Designing a minibinder for a Rhodospirillaceae thioesterase

The target is a thioesterase from Rhodospirillaceae: MPKQSIDRREAYPFFLPIQMRWGDLDPFHHVNNVTYYRYFELIVVTFLAERAGLDLLDSPLRTFAAETRCLFTKALDFGRSGPAGSFLDGGFCVDHLGRTSVTYGLALFAPDDNEAAAQGHWTHVFVDRDTARPVPIPEAVRAVFAETRRR

The starting binder is: SFADVFVWFDKDGELKVKAKDAIEYKNEHGITVFEFKDGSKIFVKTWKNKDGYWELHLATDEEALLDN

Computed backbone of the complex, before any changes:
């Protein structure tokens, strides 16, 4: 069984700064009680809208999240600059590109840390909004995915 | 959705998982299920891997977790 490696920033071609909010932290502990998956979802939705030109709220296409598998290596600590000033770097890449499906690589990096605190894979299937049947990824979107592969 | 799943480390360093507005139970295969009001389900496994890191597997289809 291969050794589990912790992702480094250099593996990711796209980053989204994510502002941590005070509700994401327990003031007395390192406990993050807001879901990492909300951060992962924000990265994906933002990438699709800004880089692939696909606004899922206003599109004849939908994505269906079938499966995710994640590794958690350390708690995310709130920075010393206070809740409003703390940012994470959300990494995005494409690990697998099929006809109707895509698997993203996703990671969260604390400031000044080159190793991921959380990393995972997230599989989307593109479906018709009305029928829910799988459809081919539009060619323009596919081209953007192909340019955004893991390094 | 997976975005309704909260993940954190407790004071003992154990990974904890909950889902917003869902009931939690184990099914006949011992797999943890979050069932939402709309009838949708998320199947969950957590484990500590051989390197000491926590892993979490979420799926909408139970079969994806039966091989874990």
């Amino acid at each position: 069984m291969p050794k589990q490696s912790i992702d480094r920033r250099e593996a990711y071609p796209f980053f989204l700064p994510i502002q941590m909010r005070w509700g994401d932290l327990d003031p007395f502990h390192h406990v993050n009680n807001v879901t990492y998956y909300r951060y992962f979802e924000l990265i994906v939705v933002t990438f699709l809208a800004e880089r692939a030109g696909l606004d899922l709220l206003d599109s004849p296409l939908r994505t269906f999240a079938a499966e995710t598998r994640c590794l958690f290596t350390k708690a995310l600590d709130f920075g010393r600059s206070g809740p409003a000033g703390s940012f994470l770097d959300g990494g995005f890449c494409v690990d697998h590109l099929g006809r109707t499906s895509v698997t993203y690589g996703l990671a969260l990096f604390a400031p000044d840390d080159n190793e991921a605190a959380a990393q995972g894979h997230w599989t989307h299937v593109f479906v018709d909004r009305d029928t829910a049947r799988p459809v081919p990824i539009p060619e323009a979107v596919r081209a953007v995915f192909a340019e955004t592969r893991r390094r | 959705s997976f975005a309704d799943v909260f993940v954190w480390f407790d004071k003992d360093g154990e990974l904890k998982v909950k889902a917003k507005d869902a009931i939690e139970y184990k099914n006949e295969h011992g797999i943890t299920v979050f069932e939402f009001k709309d009838g949708s389900k998320i199947f969950v496994k957590t484990w500590k891997n051989k390197d000491g890191y926590w892993e979490l597997h979420l799926a909408t289809d139970e079969e994806a977790l039966l091989d874990n």

All structures and binding effects described here come from modeling and have not been tested by experiment.

The first step is K50F/L56A. The binder's K50 lies in a loop with no lasting target contact. L56, in its sixth strand, rests against the target's Y37 and F72 and shares a backbone hydrogen bond with C70. The pair is predicted to strengthen binding greatly and becomes the working design. A56 keeps the backbone bond but gives up the side-chain contacts, while F50 stays clear of the target. A smaller residue may let the strands settle together more easily, though neither mutation is tested alone.

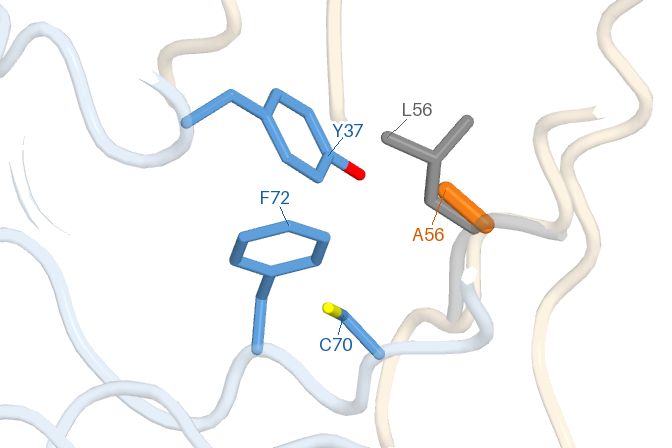
L56A with the target's Y37, C70 and F72; in the close-ups, old side chains are gray, new ones orange and target residues blue. Dashes in these pictures mark polar contacts in a single prediction; the description keeps to bonds found in a majority of the models.

Next comes W8Y/K18F/Y53V. In the binder's first strand, W8 touches the target's N33, while K18 in the second has no steady partner. Y53, in the sixth, lies against the target's Q4, I6, L71 and T73. The result is a large predicted loss, and the mutations are dropped. The binder adopts a different pose, with Y8 against the target's Y37 and E67 and neither F18 nor V53 engaged. Shrinking the ring at position 53 may remove an anchor.

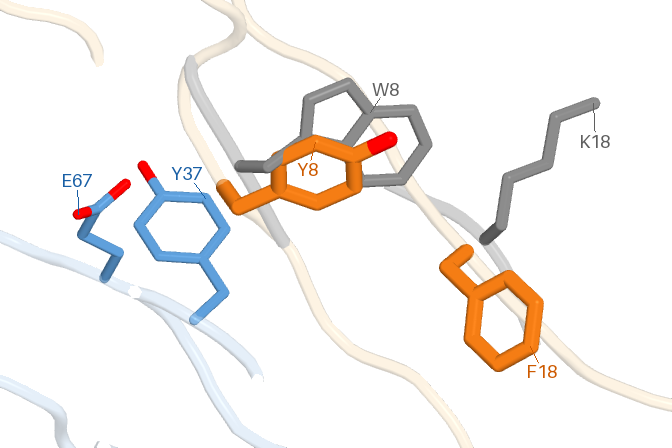
W8Y and K18F with the target's Y37 and E67, the old binder laid onto the new pose.

S1T/F50Y alters two loop residues, of which S1 grazes the target's E41 and F50 makes no steady contact. This step is predicted to diminish binding and is set aside. T1 and Y50 behave like their predecessors, and the binder's W8 gains a contact with the target's V31, so the contacts do not explain the loss.

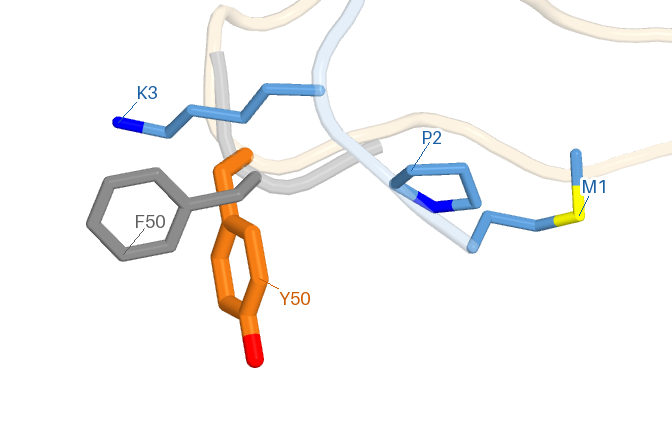
F50Y with the target's M1, P2 and K3.

In F2M/F6E/T46V, the binder's loop residue F2 starts against the target's A65, A66, E67, T68 and W122. F6, in the first strand, touches the target's T35, and T46, in the fifth, has no steady partner. A predicted gain follows, making this the working design. M2 retains A65, E67 and T68, E6 only brushes the target's N33 and V34, and V46 stays out of the interface. The binder's H57 also regains a packing contact with the target's E67 that was lost in the first step. Flexible methionine may fit more easily, or valine may stabilize its strand, but the credit cannot be divided.

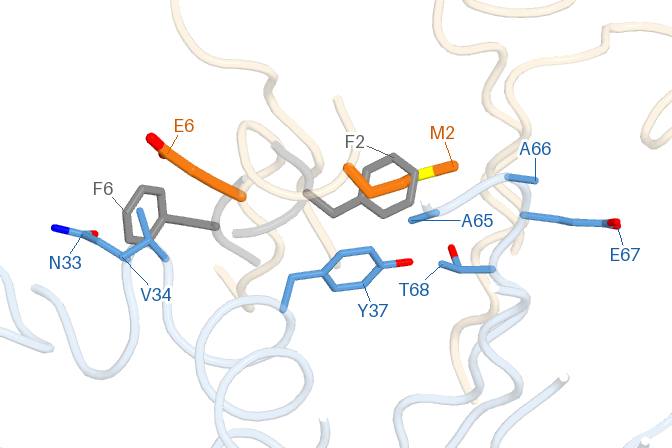
F2M and F6E with the target's N33, V34, Y37 and A65 through T68.

The following step is E55W/A64M. E55, in the binder's sixth strand, forms a salt bridge with the target's R69 and leans on L71, while A64, in the binder's helix, just reaches the target's E67. Binding is predicted to weaken sharply, and the working design stands. The variant has no reliable modeled placement, so its contacts are unknown. Tryptophan cannot supply the negative charge that complements R69, which is a plausible cause.

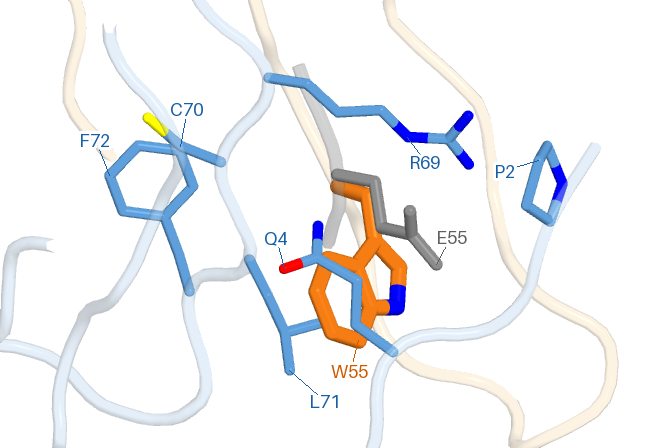
E55W laid onto the earlier pose, with the target's P2, Q4 and R69 through F72.

E55K/T60S changes the same partner of R69 together with the binder's loop residue T60, which touches the target's F64 and hydrogen bonds to the backbone of A66. The predicted loss is large, and both are discarded. Again the binding arrangement is uncertain. Lysine would put a positive charge beside R69, and serine lacks a methyl group that may help threonine sit against F64.

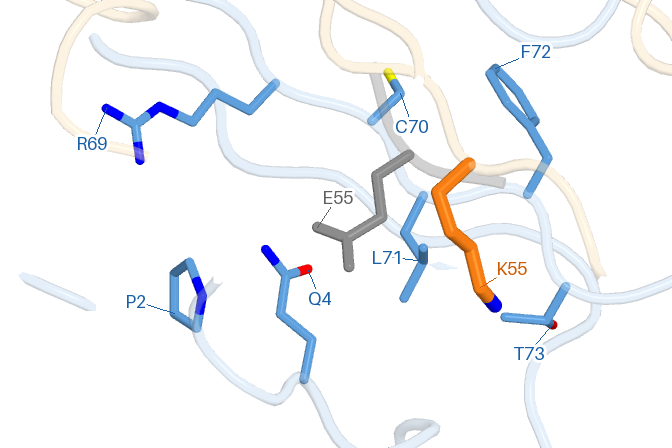
E55K with the target's P2, Q4 and R69 through T73.

E6I/Y53F/E55D involves the binder's E6, lightly touching N33 and V34, its Y53, now against the target's I6 and T73, and the salt-bridging E55. Together they are predicted to weaken binding and are not kept. The new isoleucine remains peripheral, and F53 adds the target's L71 to its neighbors. D55 only skims the target's Q4, R69 and C70, without a salt bridge. Aspartate has the same charge as glutamate but is shorter, suggesting that reach matters here as well.

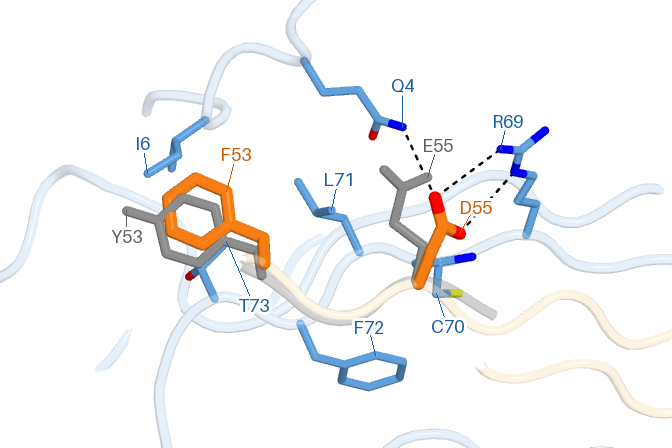
Y53F and E55D with the target's Q4, I6 and R69 through T73.

The next step makes W47G/A64K/N68S. W47, in the binder's fifth strand, lies against the target's M1 and R69. The binder's terminal N68 grazes the same residues, and A64 grazes E67. This combination is predicted to diminish binding greatly, so it is left behind. G47 and S68 lose touch with the target, and K64 makes only glancing contact with A66 and E67. An indole ring can favorably cover an arginine side chain, whereas glycine offers no such surface and may also loosen the strand.

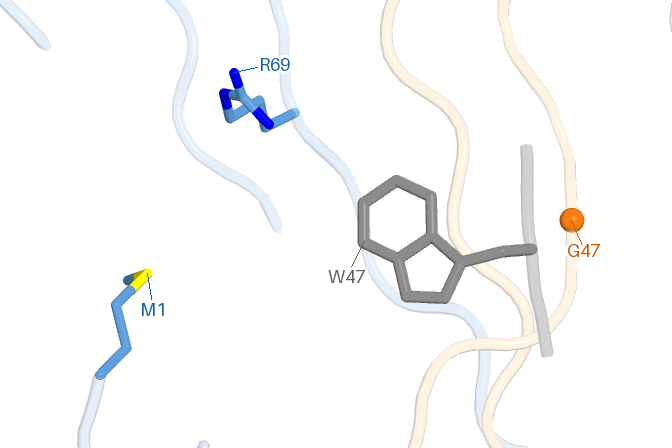
W47G with the target's M1 and R69.

E6F/F9L changes the binder's first strand, where E6 brushes N33 and V34 and F9 nestles among the target's Y36, F72, K74 and A75. A large predicted loss leaves the working design in place. The restored F6 meets the target's T35 and R38, while L9 keeps F72, K74 and A75 and exchanges Y36 for T73. Leucine may fill this partly aromatic patch less well than a flat ring does, although the change at position 6 could also contribute.

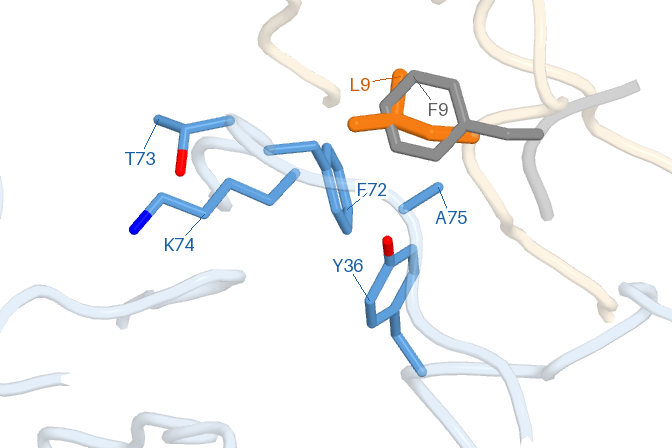
F9L with the target's Y36 and F72 through A75.

With V7I/L58I, two hydrophobic binder residues become isoleucine. V7, in the first strand, contacts the target's Y36, Y37 and F72. L58, in the sixth, touches Y37 and shares a backbone hydrogen bond with T68. Predicted binding weakens substantially, and neither is retained. Both isoleucines keep the same partners, but the binder's F9 loses the target's K74. The contacts explain little, though a snug site might tolerate extra bulk or altered branching poorly.

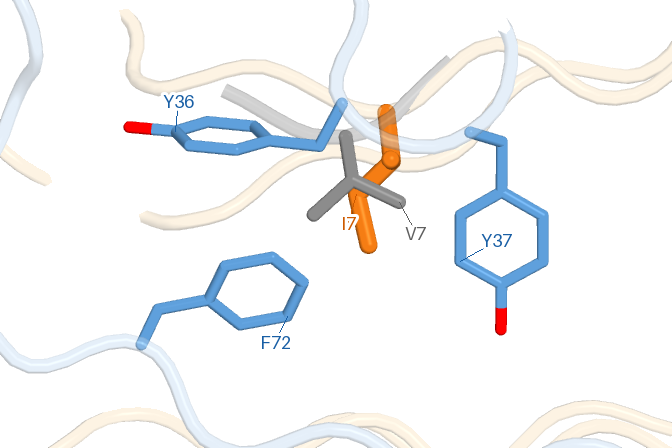
V7I with the target's Y36, Y37 and F72.

M2F/A56S/L58Q follows. The binder's M2 lies along the target's A65, E67 and T68, A56 bonds to the C70 backbone, and L58 touches Y37 while bonding to T68. The step is predicted to weaken binding and is not adopted. F2 spreads onto the target's Y37, A66 and W122, and both S56 and Q58 hydrogen bond to Y37 with their backbone bonds intact. Burying polar groups means stripping water from them, a cost the new bonds may not repay.

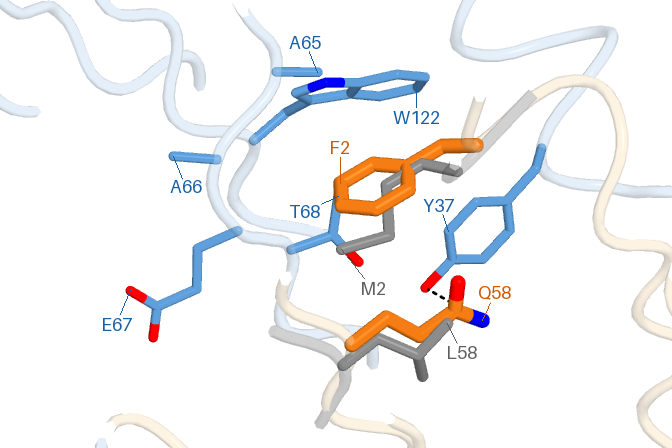
M2F and L58Q with the target's Y37, A65 through T68 and W122.

E6A/V7L replaces the binder's E6, at the fringe near N33 and V34, and V7, among Y36, Y37 and F72. It brings a predicted loss, and the working design is unchanged. A6 just reaches the target's T35, and L7 keeps Y37 and F72 but loses Y36. As in the variant with isoleucine at position 7, the binder's F9 parts from K74, hinting that a side chain larger than valine displaces this strand.

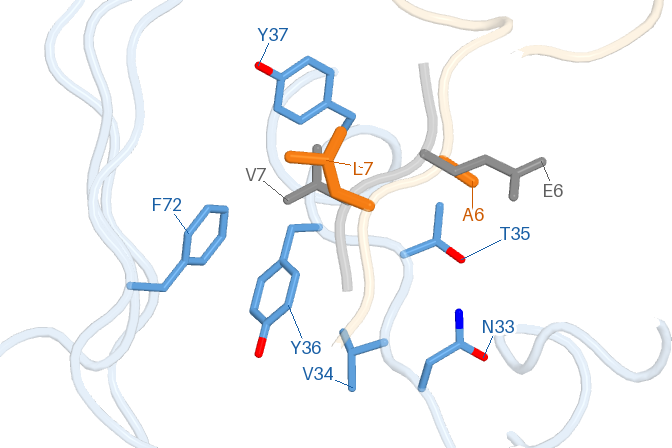
V7L and E6A with the target's N33 through Y37 and F72.

W54Y/H57Y/L58I falls entirely in the binder's sixth strand. W54 shares a backbone hydrogen bond with the target's F72, H57 hydrogen bonds to E67 and rests against E67 and R69, and L58 meets Y37 and T68. These mutations are predicted to diminish binding and are dropped. Every replacement preserves the old interactions, so the contacts offer no explanation.

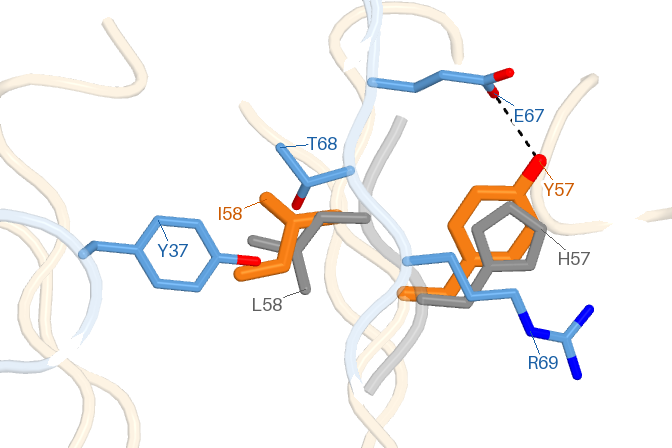
H57Y and L58I with the target's Y37, E67, T68 and R69.

In D51E/Y53W/A64M, the binder's loop residue D51 begins in a salt bridge with the target's K3. Y53 lies against the target's I6 and T73, and A64 is at the edge of E67. The outcome is a large predicted loss, so none carries forward. Modeling finds no dependable position for this binder. A longer acid and a larger ring might fit poorly at this end of the interface, but A64M, also present in an earlier variant with an uncertain pose, could be responsible.

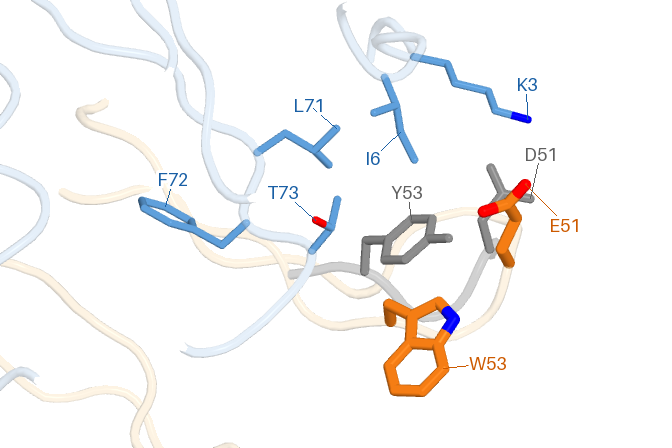
Y53W and D51E laid onto the earlier pose, with the target's K3, I6 and L71 through T73.

F9D/D51Y/Y53L alters the binder's F9, among Y36, F72, K74 and A75, along with D51, paired with K3, and Y53, against I6 and T73. It is predicted to weaken binding severely and is discarded. How the variant would sit is unresolved. Aspartate would bring charge into a largely hydrophobic patch, tyrosine cannot form the K3 salt bridge, and leucine removes the ring at position 53. Any of these could contribute.

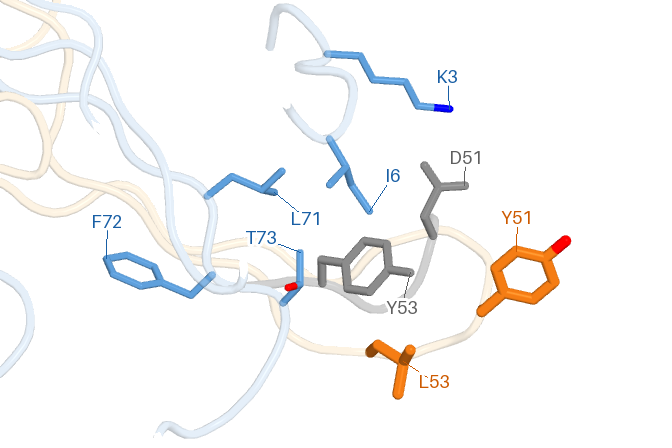
Y53L and D51Y laid onto the earlier pose, with the target's K3, I6 and L71 through T73.

For M2Q/A59N/N68M, the binder's M2 starts along A65, E67 and T68. A59, in its sixth strand, brushes the target's A66 and E67, and N68 brushes M1 and R69. The predicted loss is again large, and the working design stays. Q2 retains only A65, and M68 has no steady partner. N59 presses against E67 while the binder's H57 loses both its hydrogen bond and its packing there. Asparagine may crowd out histidine, and polar glutamine may suit the surface less well than methionine.

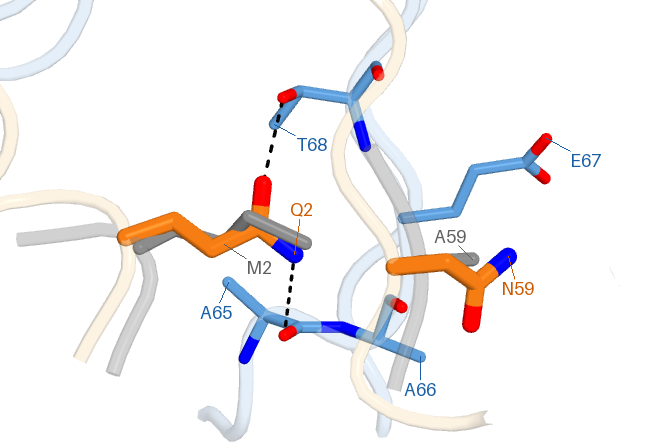
M2Q and A59N with the target's A65 through T68.

M2I/L15F/H57L changes M2 again, along with the binder's L15, which touches the target's F72 from the second strand, and H57, the hydrogen-bond partner of E67. It is predicted to diminish binding markedly and is not kept. I2 adds the target's Y37 and W122, F15 stays on F72, and the binder's A3 and D4 engage the target's R38. However, L57 lies against E67 and R69 without the hydrogen bond, and the binder's F9 loses Y36. The added contacts may not compensate for a nonpolar side chain between charged neighbors.

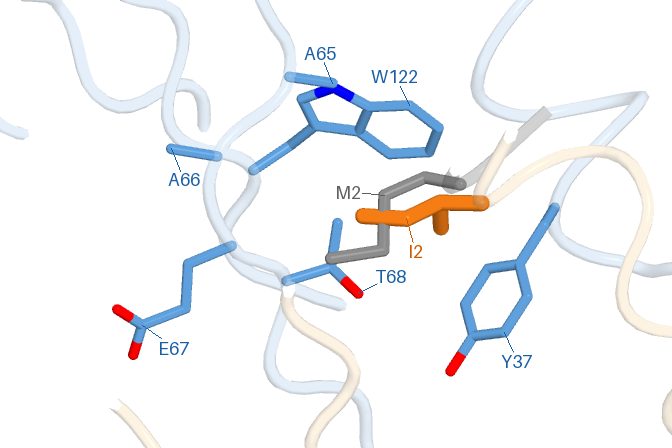
M2I with the target's Y37, A65 through T68 and W122.

The best design overall is that of the fourth step, carrying F2M/F6E/T46V/K50F/L56A. It has a confidently modeled interface and a large predicted gain over the start. Its sequence is: SMADVEVWFDKDGELKVKAKDAIEYKNEHGITVFEFKDGSKIFVKVWKNFDGYWEAHLATDEEALLDN

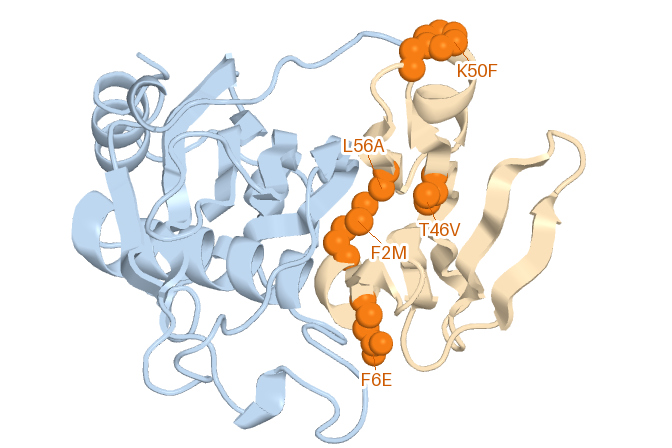
The final complex, with the target pale blue, the binder pale orange and side chains that differ from the start as orange spheres.

The predictions favor a binder that pairs with the target's strand, through backbone hydrogen bonds from binder positions 54, 56, 58 and 60 to the target's F72, C70, T68 and A66. Around the target's Y36, Y37 and F72, they favor closely fitted nonpolar residues: valine at binder position 7, phenylalanine at 9, leucine at 15 and 58, and a small alanine at 56. Methionine at position 2 lies along the target's A65, E67 and T68.

Charged target residues appear to need specific partners from the binder: E55 for R69, D51 for K3 and a hydrogen-bonding H57 for E67. The binder's aromatic W47 and Y53 cover the target's M1 and R69 and its I6 and T73, respectively. Because mutations come in groups, these individual preferences remain inferences. The predictions argue against enlarging position 7, burying polar groups at 56 and 58, shortening or removing the acid at 55, and stripping the rings from 9, 47 or 53. Added contacts alone are no assurance of stronger predicted binding.